# Antibody Fv designs against Candida glabrata Topoisomerase I damage affected protein 2

An arginine on an otherwise largely acidic and nonpolar helix marked the site on the target, Topoisomerase I damage affected protein 2 from Candida glabrata.

Target sequence: MVIEKIDDKSSNSPLTAPRLIDLIESQFSESQVSADTLIQHILESLNKHSSQYKYIVSVTSIDIPTESSSSCEIDNKFGASWNAKKDGFLTHVLEDKHAGKNHVVSVAWLSK

Starting antibody Fv: VH: QITLKESGPTLVKPTQTLTLTCTVSGFTRNNLRVHWIRQPPGKALEWLGVIFQSDFQYYNAAFMSRLTITKDNSKNQVVLTMNNMDPVDTATYYCARKKGGGWSFEYWGQGTLVTVSS VL: DIQMTQSPSSLSASVGDRVTITCKASQDIYFELAWYQQKPGKAPKLLIYDASTRQTGVPDRFSGSGYGTDFTFTISSLQPEDIATYFCQQDFYSETTFGQGTKLEIK

Backbone model:
């Protein structure tokens, strides 16, 4: 189970949830993408819109069990001194079958 | 190289359900991200919706009550289903994809004309 | 919804002319604008993305500029093969929207 927090589009939001998911998935490739590279590319794209926000990007890579019927439930918690109206985060899971991993990508935006 | 091709019926009667299939090749099944876009004759393109690798789906609000996008990763296929077709839905329907690192539609299918008439 | 308004709706020019097309967004889209070429019966072809970046393989006579709400597309020296409809697209918001197009003809 993936826990996602999706905000509606607003004048203070840098991107909508579908746009963030498209960004995260578009920066990911089948091979040779390190977590550091993925984080760098996501931050570069977000900072093009960053006049009003600081961003935090987290990638957690989890080994997938070799048994095909198994599922992995993930309960991801992320806290900050949130501004309830302006700040938020989204968590999205990338499936990386060739590496035998799932990558839990969290993006938080904090108003300046 | 990445290619997309639309297939399905070209003629649909009013009130019927349209089903179109986009077959995608040239990338892994893990990267099956497909948008549907249509173009009524002589008019602007209209974005319909998207399905992501993660199965998350997002639809244009004007169409979301009639629209479903699904996929079959084993066949590299994405399926558009649109209920209650009307003559105003006559258009060329495209499937399209954004390239990684870009935000714009680099890859387009050839398009398929769907005509809705009695 | 974000409305994209192009100007002009149609245009006729001679080979070698400089052609300029404008696109105006109803809200700030920063630089998240693309330009496409569409020939009759064909799928659109991406020319410019991020307002000013040419797609690989696109001739340098095609250029774009702008930021915020006002964007310009230019063909510096029109060629016979440039007969097409040109349109902009905002891709800042997930419900992407397209301009109505500018039909370009050669005299």
């Amino acid at each position: 189970m993936v826990i996602e927090k999706i905000d509606d589009k607003s004048s203070n939001s840098p991107l909508t949830a579908p746009r963030l998911i498209d960004l995260i998935e578009s920066q990911f490739s089948e091979s040779q993408v390190s977590a550091d590279t993925l984080i760098q590319h996501i931050l570069e794209s977000l900072n093009k819109h960053s006049s009003q926000y600081k961003y935090i990007v987290s990638v957690t890579s989890i080994d997938i069990p070799t048994e095909s019927s198994s599922s992995c439930e993930i309960d991801n918690k992320f806290g900050a001194s949130w501004n309830a109206k302006k700040d938020g985060f989204l968590t999205h899971v990338l499936e990386d079958k060739h590496a035998g991993k799932n990558h839990v990508v969290s993006v938080a935006w904090l108003s300046k | 190289q990445i290619t997309l091709k639309e297939s399905g019926p070209t003629l649909v009667k009013p009130t019927q359900t349209l089903t179109l299939t986009c077959t995608v090749s040239g990338f892994t099944r893990n990267n099956l991200r497909v948008h549907w876009i249509r173009q009524p004759p002589g008019k602007a393109l209209e974005w319909l919706g998207v399905i992501f690798q993660s199965d998350f789906q997002y639809y244009n609000a004007a169409f979301m009550s009639r629209l479903t996008i699904t996929k079959d990763n084993s066949k590299n296929q994405v399926v558009l289903t649109m209920n209650n077709m009307d003559p105003v839905d006559t258009a060329t329907y495209y499937c399209a994809r954004k390239k990684g690192g870009g935000w714009s539609f680099e890859y387009w299918g050839q398009g398929t004309l769907v005509t809705v008439s009695s | 919804d974000i409305q994209m308004t192009q100007s002009p709706s149609s245009l006729s020019a001679s080979v070698g002319d400089r052609v300029t097309i404008t696109c105006k967004a109803s809200q700030d889209i920063y630089f998240e604008l693309a330009w496409y070429q569409q020939k009759p019966g064909k799928a659109p072809k991406l020319l410019i993305y991020d307002a000013s970046t040419r797609q690989t393989g696109v001739p340098d006579r095609f250029s774009g500029s702008g930021y915020g709400t006002d964007f310009t597309f230019t063909i510096s020296s029109l060629q016979p093969e440039d007969i097409a409809t040109y349109f902009c697209q905002q891709d800042f918001y997930s419900e992407t929207t397209f301009g109505q197009g500018t039909k370009l003809e050669i005299k």

Numbering is sequential along each chain, not by an antibody scheme. At the start, target Arg19 met light-chain Glu32, Asp91 and Phe92 and heavy-chain Trp103. The heavy chain covered the helix from target Pro18 to Ser26, while the light chain also reached target Lys48 and His49.

All structures and effects here are model predictions, untested by experiment. Each design was made from, and compared with, the best one so far, called the baseline.

1. Heavy-chain Lys99Arg/Trp103Pro was expected to be a weaker binder than the baseline. The lysine had grazed target Ser26, and the arginine found no steady partner. The tryptophan had rested on target Arg19 and Leu23, whereas proline reached only Arg19. The pose shifted and the salt bridge from heavy-chain Lys98 to target Asp22 disappeared, but neither mutation could be blamed alone.

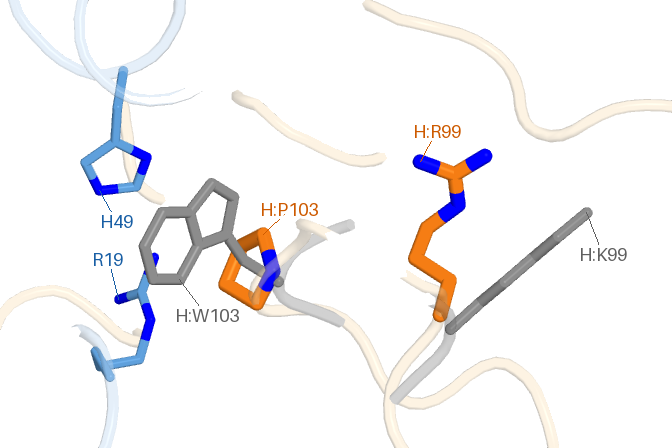
Heavy-chain Lys99Arg/Trp103Pro near target Arg19 and His49, with the old binder overlaid on the new pose, old side chains gray, new ones orange and target residues blue. Dashes in these pictures mark polar contacts in a single prediction; the text goes by what most predictions agree on, which may be fewer bonds.

2. Heavy-chain Asn30Gly with light-chain Phe92Tyr left predicted binding about the same. Heavy-chain position 30 had no steady contact in either form. The tyrosine repeated phenylalanine's backbone hydrogen bond to target Arg19 and its packing on His49, as might be expected of such similar rings.

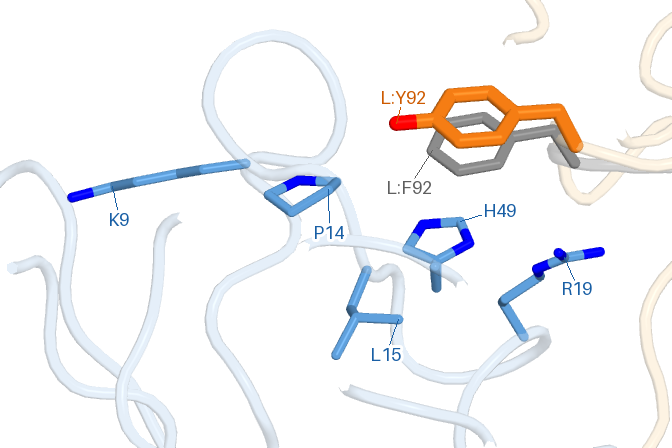
Light-chain Phe92Tyr beside target Pro14, Arg19 and His49.

3. Heavy-chain Trp103Pro with light-chain Phe92Tyr was expected to match the baseline. In a shifted pose, proline lost tryptophan's contacts with target Arg19 and Leu23. The tyrosine added packing on target Pro14 and a hydrogen bond to the His49 backbone, so gains and losses may have cancelled.

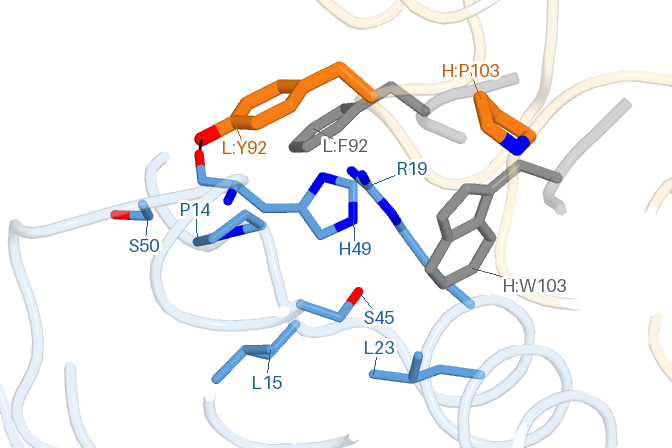
Heavy-chain Trp103Pro and light-chain Phe92Tyr with target Pro14, Arg19, Leu23 and His49.

4. Heavy-chain Phe52Val/Gly101Leu was expected to be a far weaker binder. The phenylalanine had spanned target Pro18, Ile21, Asp22 and Glu25, while the glycine had only brushed Ser26 and Gln27. The mutant could not be placed reliably. Valine may have been too small to cover that helix face, although the leucine could also have contributed.

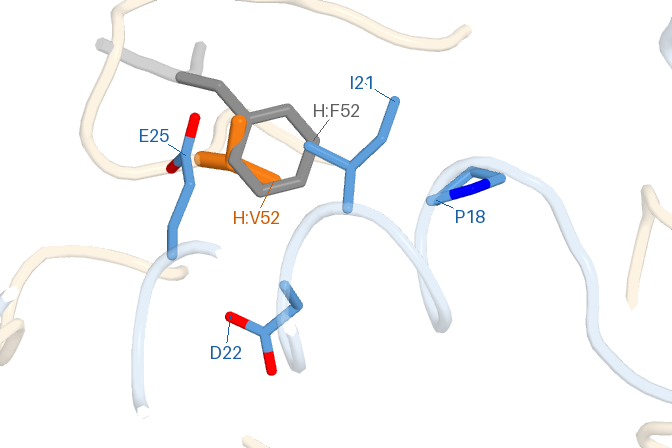
Heavy-chain Phe52Val with target Pro18, Ile21, Asp22 and Glu25.

5. For heavy-chain Asn30Gly/Lys98Gly, the prediction was a far weaker binder, with no trustworthy pose. The lysine had formed a salt bridge with target Asp22, and the asparagine had no steady contact. Since Asn30Gly was tolerated in design 2, suspicion fell on Lys98Gly, perhaps because glycine loosened the base of CDR-H3.

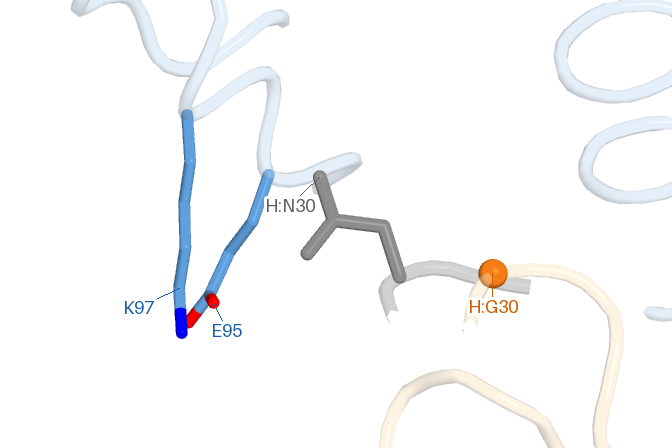
Heavy-chain Asn30Gly with target Glu95 and Lys97.

6. Light-chain Glu32Val/Ser94Tyr was expected to bind about as well as the baseline. Valine gave up glutamate's salt bridge to target Arg19 and hydrogen bond to His49, merely resting against the histidine. Tyrosine extended serine's contact with target Pro18 to Thr16. The pose moved and heavy-chain Arg29 paired with target Glu30, possibly offsetting the losses.

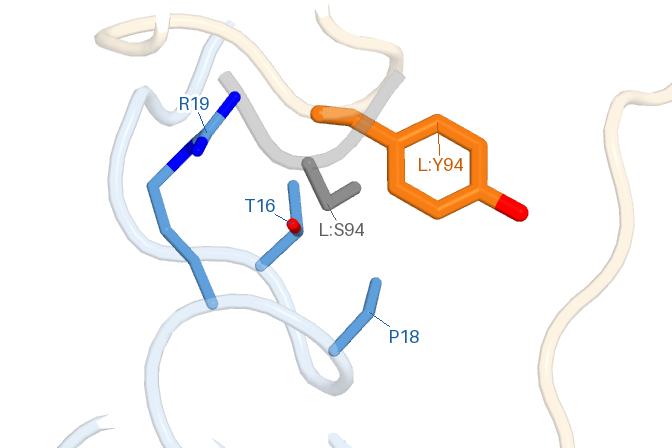
Light-chain Ser94Tyr near target Thr16, Pro18 and Arg19, with the old binder overlaid on the new pose.

7. Heavy-chain Gln53Asn with light-chain Asp50Tyr made little difference to expected binding. The shorter amide kept the backbone hydrogen bond to target Glu25, and tyrosine replaced a salt bridge to target Lys48 with packing. Heavy-chain Lys98 also lost its bridge to target Asp22, suggesting that neither charge pair was essential.

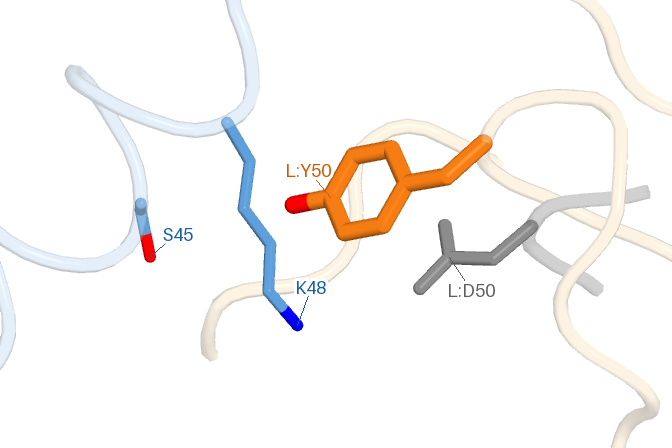
Light-chain Asp50Tyr beside target Ser45 and Lys48.

8. Light-chain Glu32Asp/Phe92Leu/Thr96Pro was expected to be a comparable binder. In a shifted pose, aspartate kept the salt bridge to target Arg19 and touched His49 without hydrogen bonding to it. Leucine exchanged phenylalanine's contacts with those two residues for packing on target Pro14. Light-chain position 96 had no steady partner before or after.

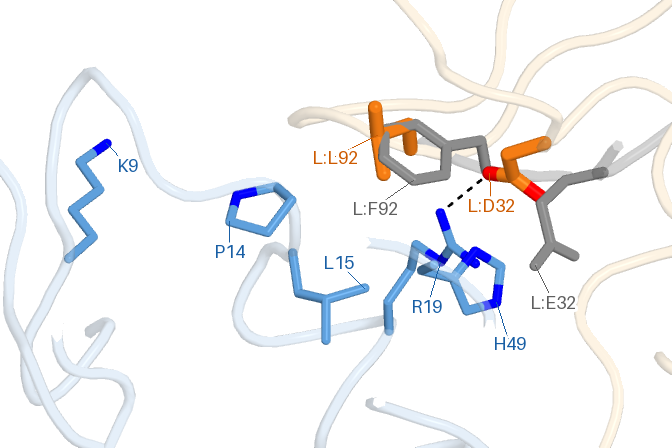
Light-chain Glu32Asp/Phe92Leu with target Pro14, Arg19 and His49.

9. Heavy-chain Phe52Tyr with light-chain Phe31Gln was expected to be a weaker binder. Tyrosine lost the ring's contact with target Pro18, while glutamine stayed against target Lys48 and added a hydrogen bond to its backbone. As the pose shifted, heavy-chain Arg33 lost its salt bridge to target Asp22, and heavy-chain Gln53 its bond to target Glu25. Together with design 4, this hinted that phenylalanine fitted the helix closely, though neither design isolated it.

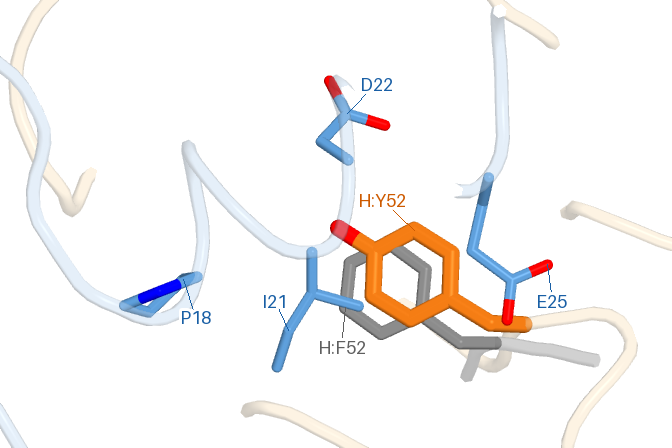
Heavy-chain Phe52Tyr with target Pro18, Ile21, Asp22 and Glu25.

10. Heavy-chain Asn31Asp/Gln53Met was expected to be a slightly stronger binder and became the baseline. Where asparagine had made no steady contact, aspartate lay against target Ser29 and hydrogen bonded to it. Methionine kept the backbone bond to target Glu25 and added packing on Glu25 and Phe28, a plausible fit for a flexible nonpolar side chain. Either gain could have helped, and the improvement came despite heavy-chain Lys98 losing its bridge to target Asp22.

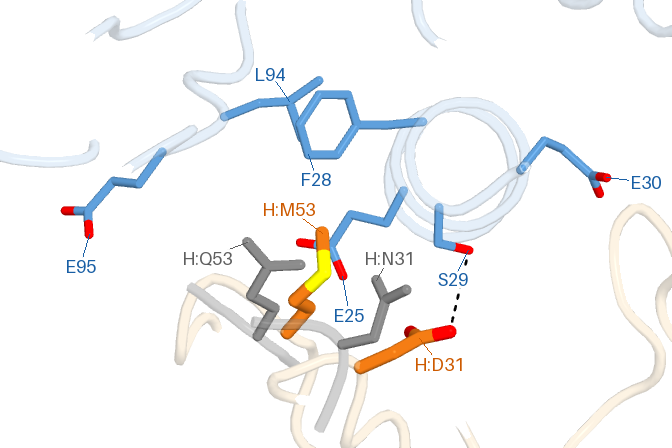
Heavy-chain Asn31Asp/Gln53Met beside target Glu25, Phe28 and Ser29.

11. With heavy-chain Met53Asn/Phe56Tyr/Gly101His, predicted binding stayed level with the new baseline. Asparagine lost methionine's contact with target Phe28, and histidine lost glycine's backbone bond to target Ser26. Tyrosine remained on target Ile21, reached Lys5 and hydrogen bonded to the Ile6 backbone, which may have compensated.

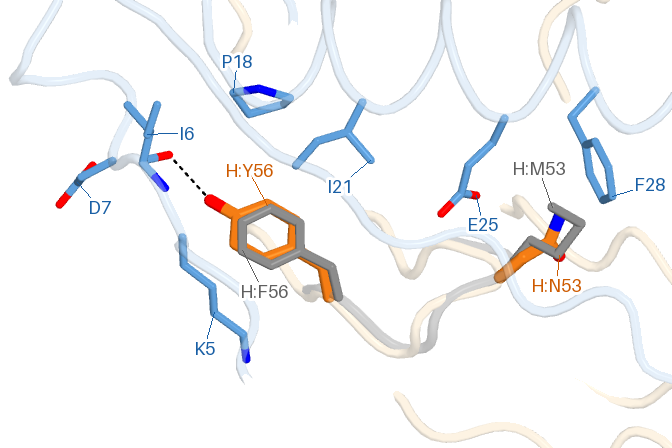
Heavy-chain Met53Asn/Phe56Tyr with target Lys5, Ile6, Ile21, Glu25 and Phe28.

12. Heavy-chain Phe56Val with light-chain Phe92Leu was expected to be a stronger binder, and both mutations were carried forward. Valine only skimmed target Ile21, where the ring had packed. Leucine kept the backbone bond to target Arg19 but left His49. Meanwhile, light-chain Tyr93 gained packing on target Thr16, and light-chain Ser94 a backbone bond to it. Smaller side chains may have let CDR-L3 settle there, but the mutated residues' own contacts did not explain the gain.

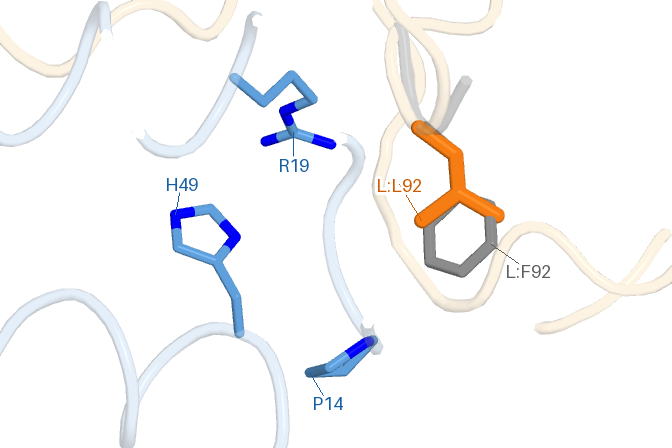
Light-chain Phe92Leu near target Pro14, Arg19 and His49.

13. Heavy-chain Lys99Arg/Trp103Pro, repeated on this baseline, was expected to be neither a stronger nor a weaker binder. Heavy-chain position 99 had no steady contact, and proline packed on target Arg19 as tryptophan had, although the light chain's new Thr16 contacts vanished. The pair may have cost less than in design 1 because the packing on target Leu23 and the heavy-chain Lys98 salt bridge were already absent.

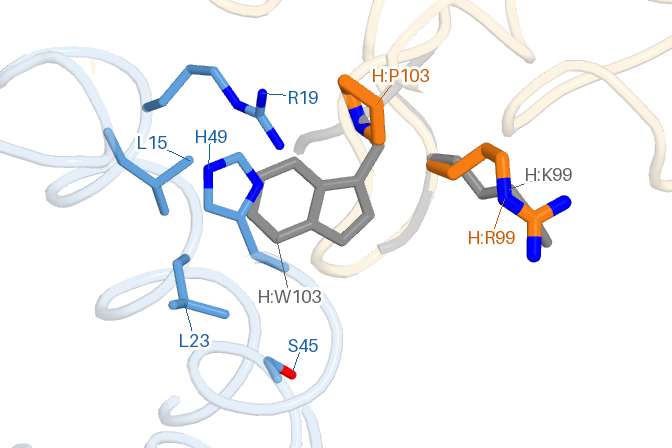
Heavy-chain Lys99Arg/Trp103Pro with target Arg19, Leu23 and His49.

14. Heavy-chain Ser54Ala with light-chain Asp91Tyr was expected to bind much like the baseline. Alanine lost the serine hydroxyl's hydrogen bond to target Glu25 but kept the backbone one, and tyrosine preserved the backbone bond to target Arg19 despite a shifted pose. Such bonds can survive a change of side chain, which may account for the tolerance.

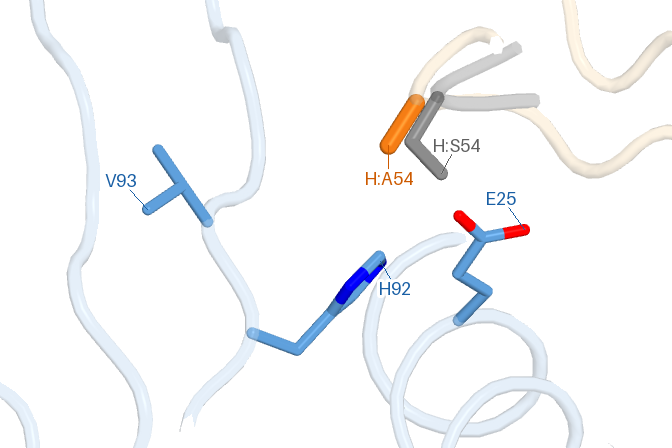
Heavy-chain Ser54Ala beside target Glu25, His92 and Val93.

15. Heavy-chain Lys98Asp/Gly101Thr brought no clear change in predicted binding. The lysine had been only marginally in contact with target Asp22, and aspartate put a like charge nearby. Threonine made a backbone bond to target His49 in place of glycine's to Ser26. The pose shifted and heavy-chain Arg29 bridged to target Asp96, perhaps balancing the repulsion. This tolerance suggested that lost charge alone had not caused the drop in design 5.

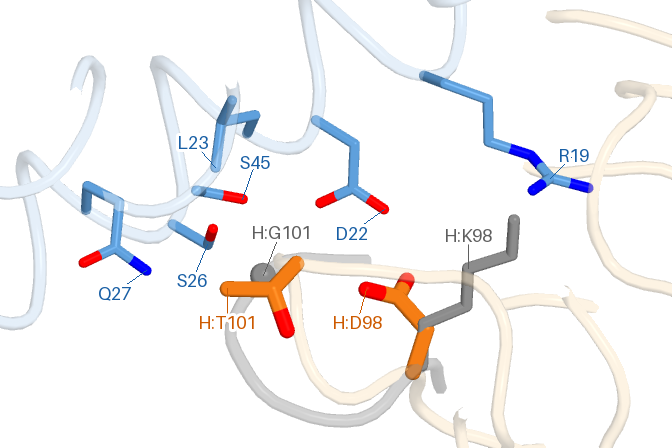
Heavy-chain Lys98Asp/Gly101Thr with target Arg19, Asp22 and Ser26.

16. Heavy-chain Gly101Ser/Gly102Ile was expected to be a similar binder. Serine lost the backbone bond to target Ser26 and just grazed Lys48, while isoleucine found no steady partner where glycine had made only glancing contacts. The pose moved, with contacts gained and lost elsewhere, and this loop tip appeared to contribute little.

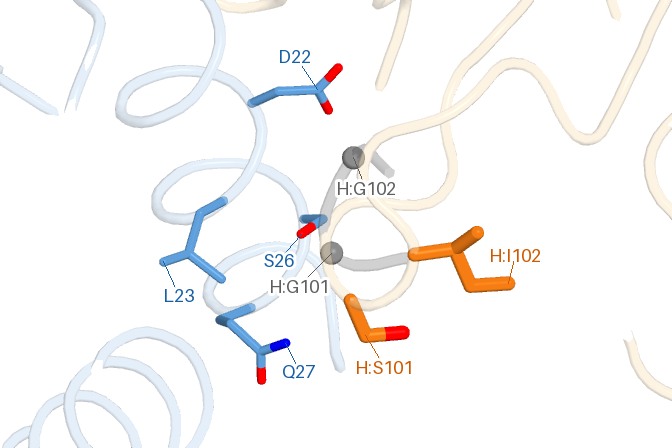
Heavy-chain Gly101Ser/Gly102Ile near target Asp22, Leu23, Ser26 and Gln27.

17. Heavy-chain Trp103Pro with light-chain Glu32Asp/Leu92Tyr was expected to be a slightly stronger binder and was kept. Proline maintained the packing on target Arg19, and aspartate held the salt bridge to it while losing glutamate's His49 contacts. Tyrosine packed on target His49 but lost leucine's backbone bond to Arg19. Light-chain contacts with target Thr16 and Pro18 also disappeared, so the small gain had no evident structural explanation.

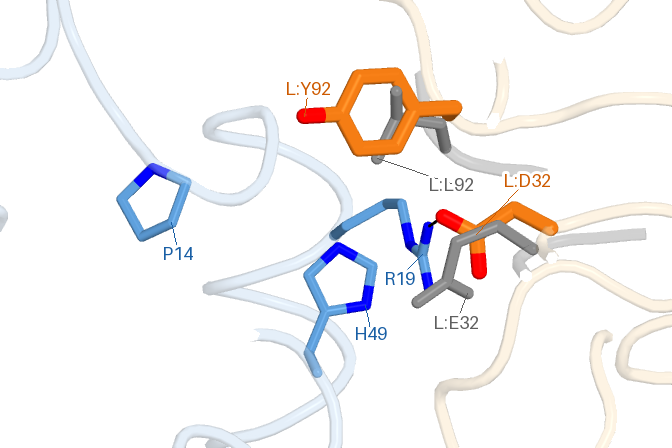
Light-chain Glu32Asp/Leu92Tyr with target Pro14, Arg19 and His49.

Design 17 was the best overall and was expected to be a far stronger binder than the start, with moderate confidence in its modelled interface. It carried heavy-chain Asn31Asp/Gln53Met/Phe56Val/Trp103Pro and light-chain Glu32Asp/Phe92Tyr.

Final sequence: VH: QITLKESGPTLVKPTQTLTLTCTVSGFTRNDLRVHWIRQPPGKALEWLGVIFMSDVQYYNAAFMSRLTITKDNSKNQVVLTMNNMDPVDTATYYCARKKGGGPSFEYWGQGTLVTVSS VL: DIQMTQSPSSLSASVGDRVTITCKASQDIYFDLAWYQQKPGKAPKLLIYDASTRQTGVPDRFSGSGYGTDFTFTISSLQPEDIATYFCQQDYYSETTFGQGTKLEIK

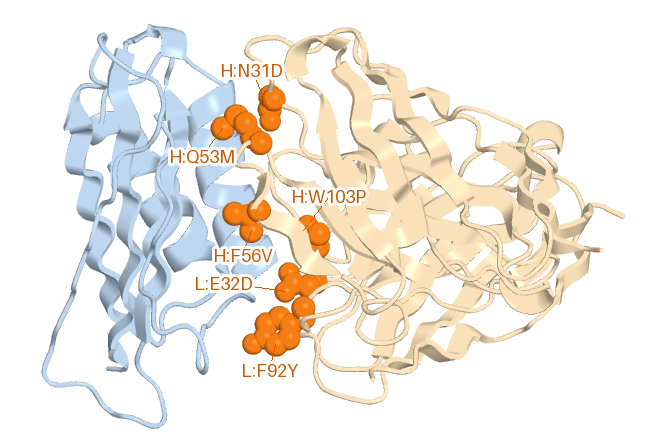
The final complex, with the target pale blue, the binder pale orange and side chains that differ from the start as orange spheres.

The predictions favored a binder that covered the target helix and surrounded its Arg19. In the heavy chain, that meant phenylalanine at 52 across target Pro18, Ile21, Asp22 and Glu25, arginine at 33 opposite Asp22, and backbone bonds from positions 53 and 54 to Glu25. Heavy-chain methionine at 53 and aspartate at 31, favored as a pair, extended the interface to target Phe28 and Ser29. Around target Arg19, the preferred designs had an acidic side chain at light-chain 32, a backbone bond from light-chain 91, and tryptophan or proline packing from heavy-chain 103. A small nonpolar residue at heavy-chain 56 and leucine or tyrosine at light-chain 92 were favored only in combination with other mutations.

The predictions argued against valine or tyrosine at heavy-chain 52 and glycine at heavy-chain 98, although each was tried alongside another mutation. Extra contacts at the rim of the site were not in themselves enough to improve expected binding.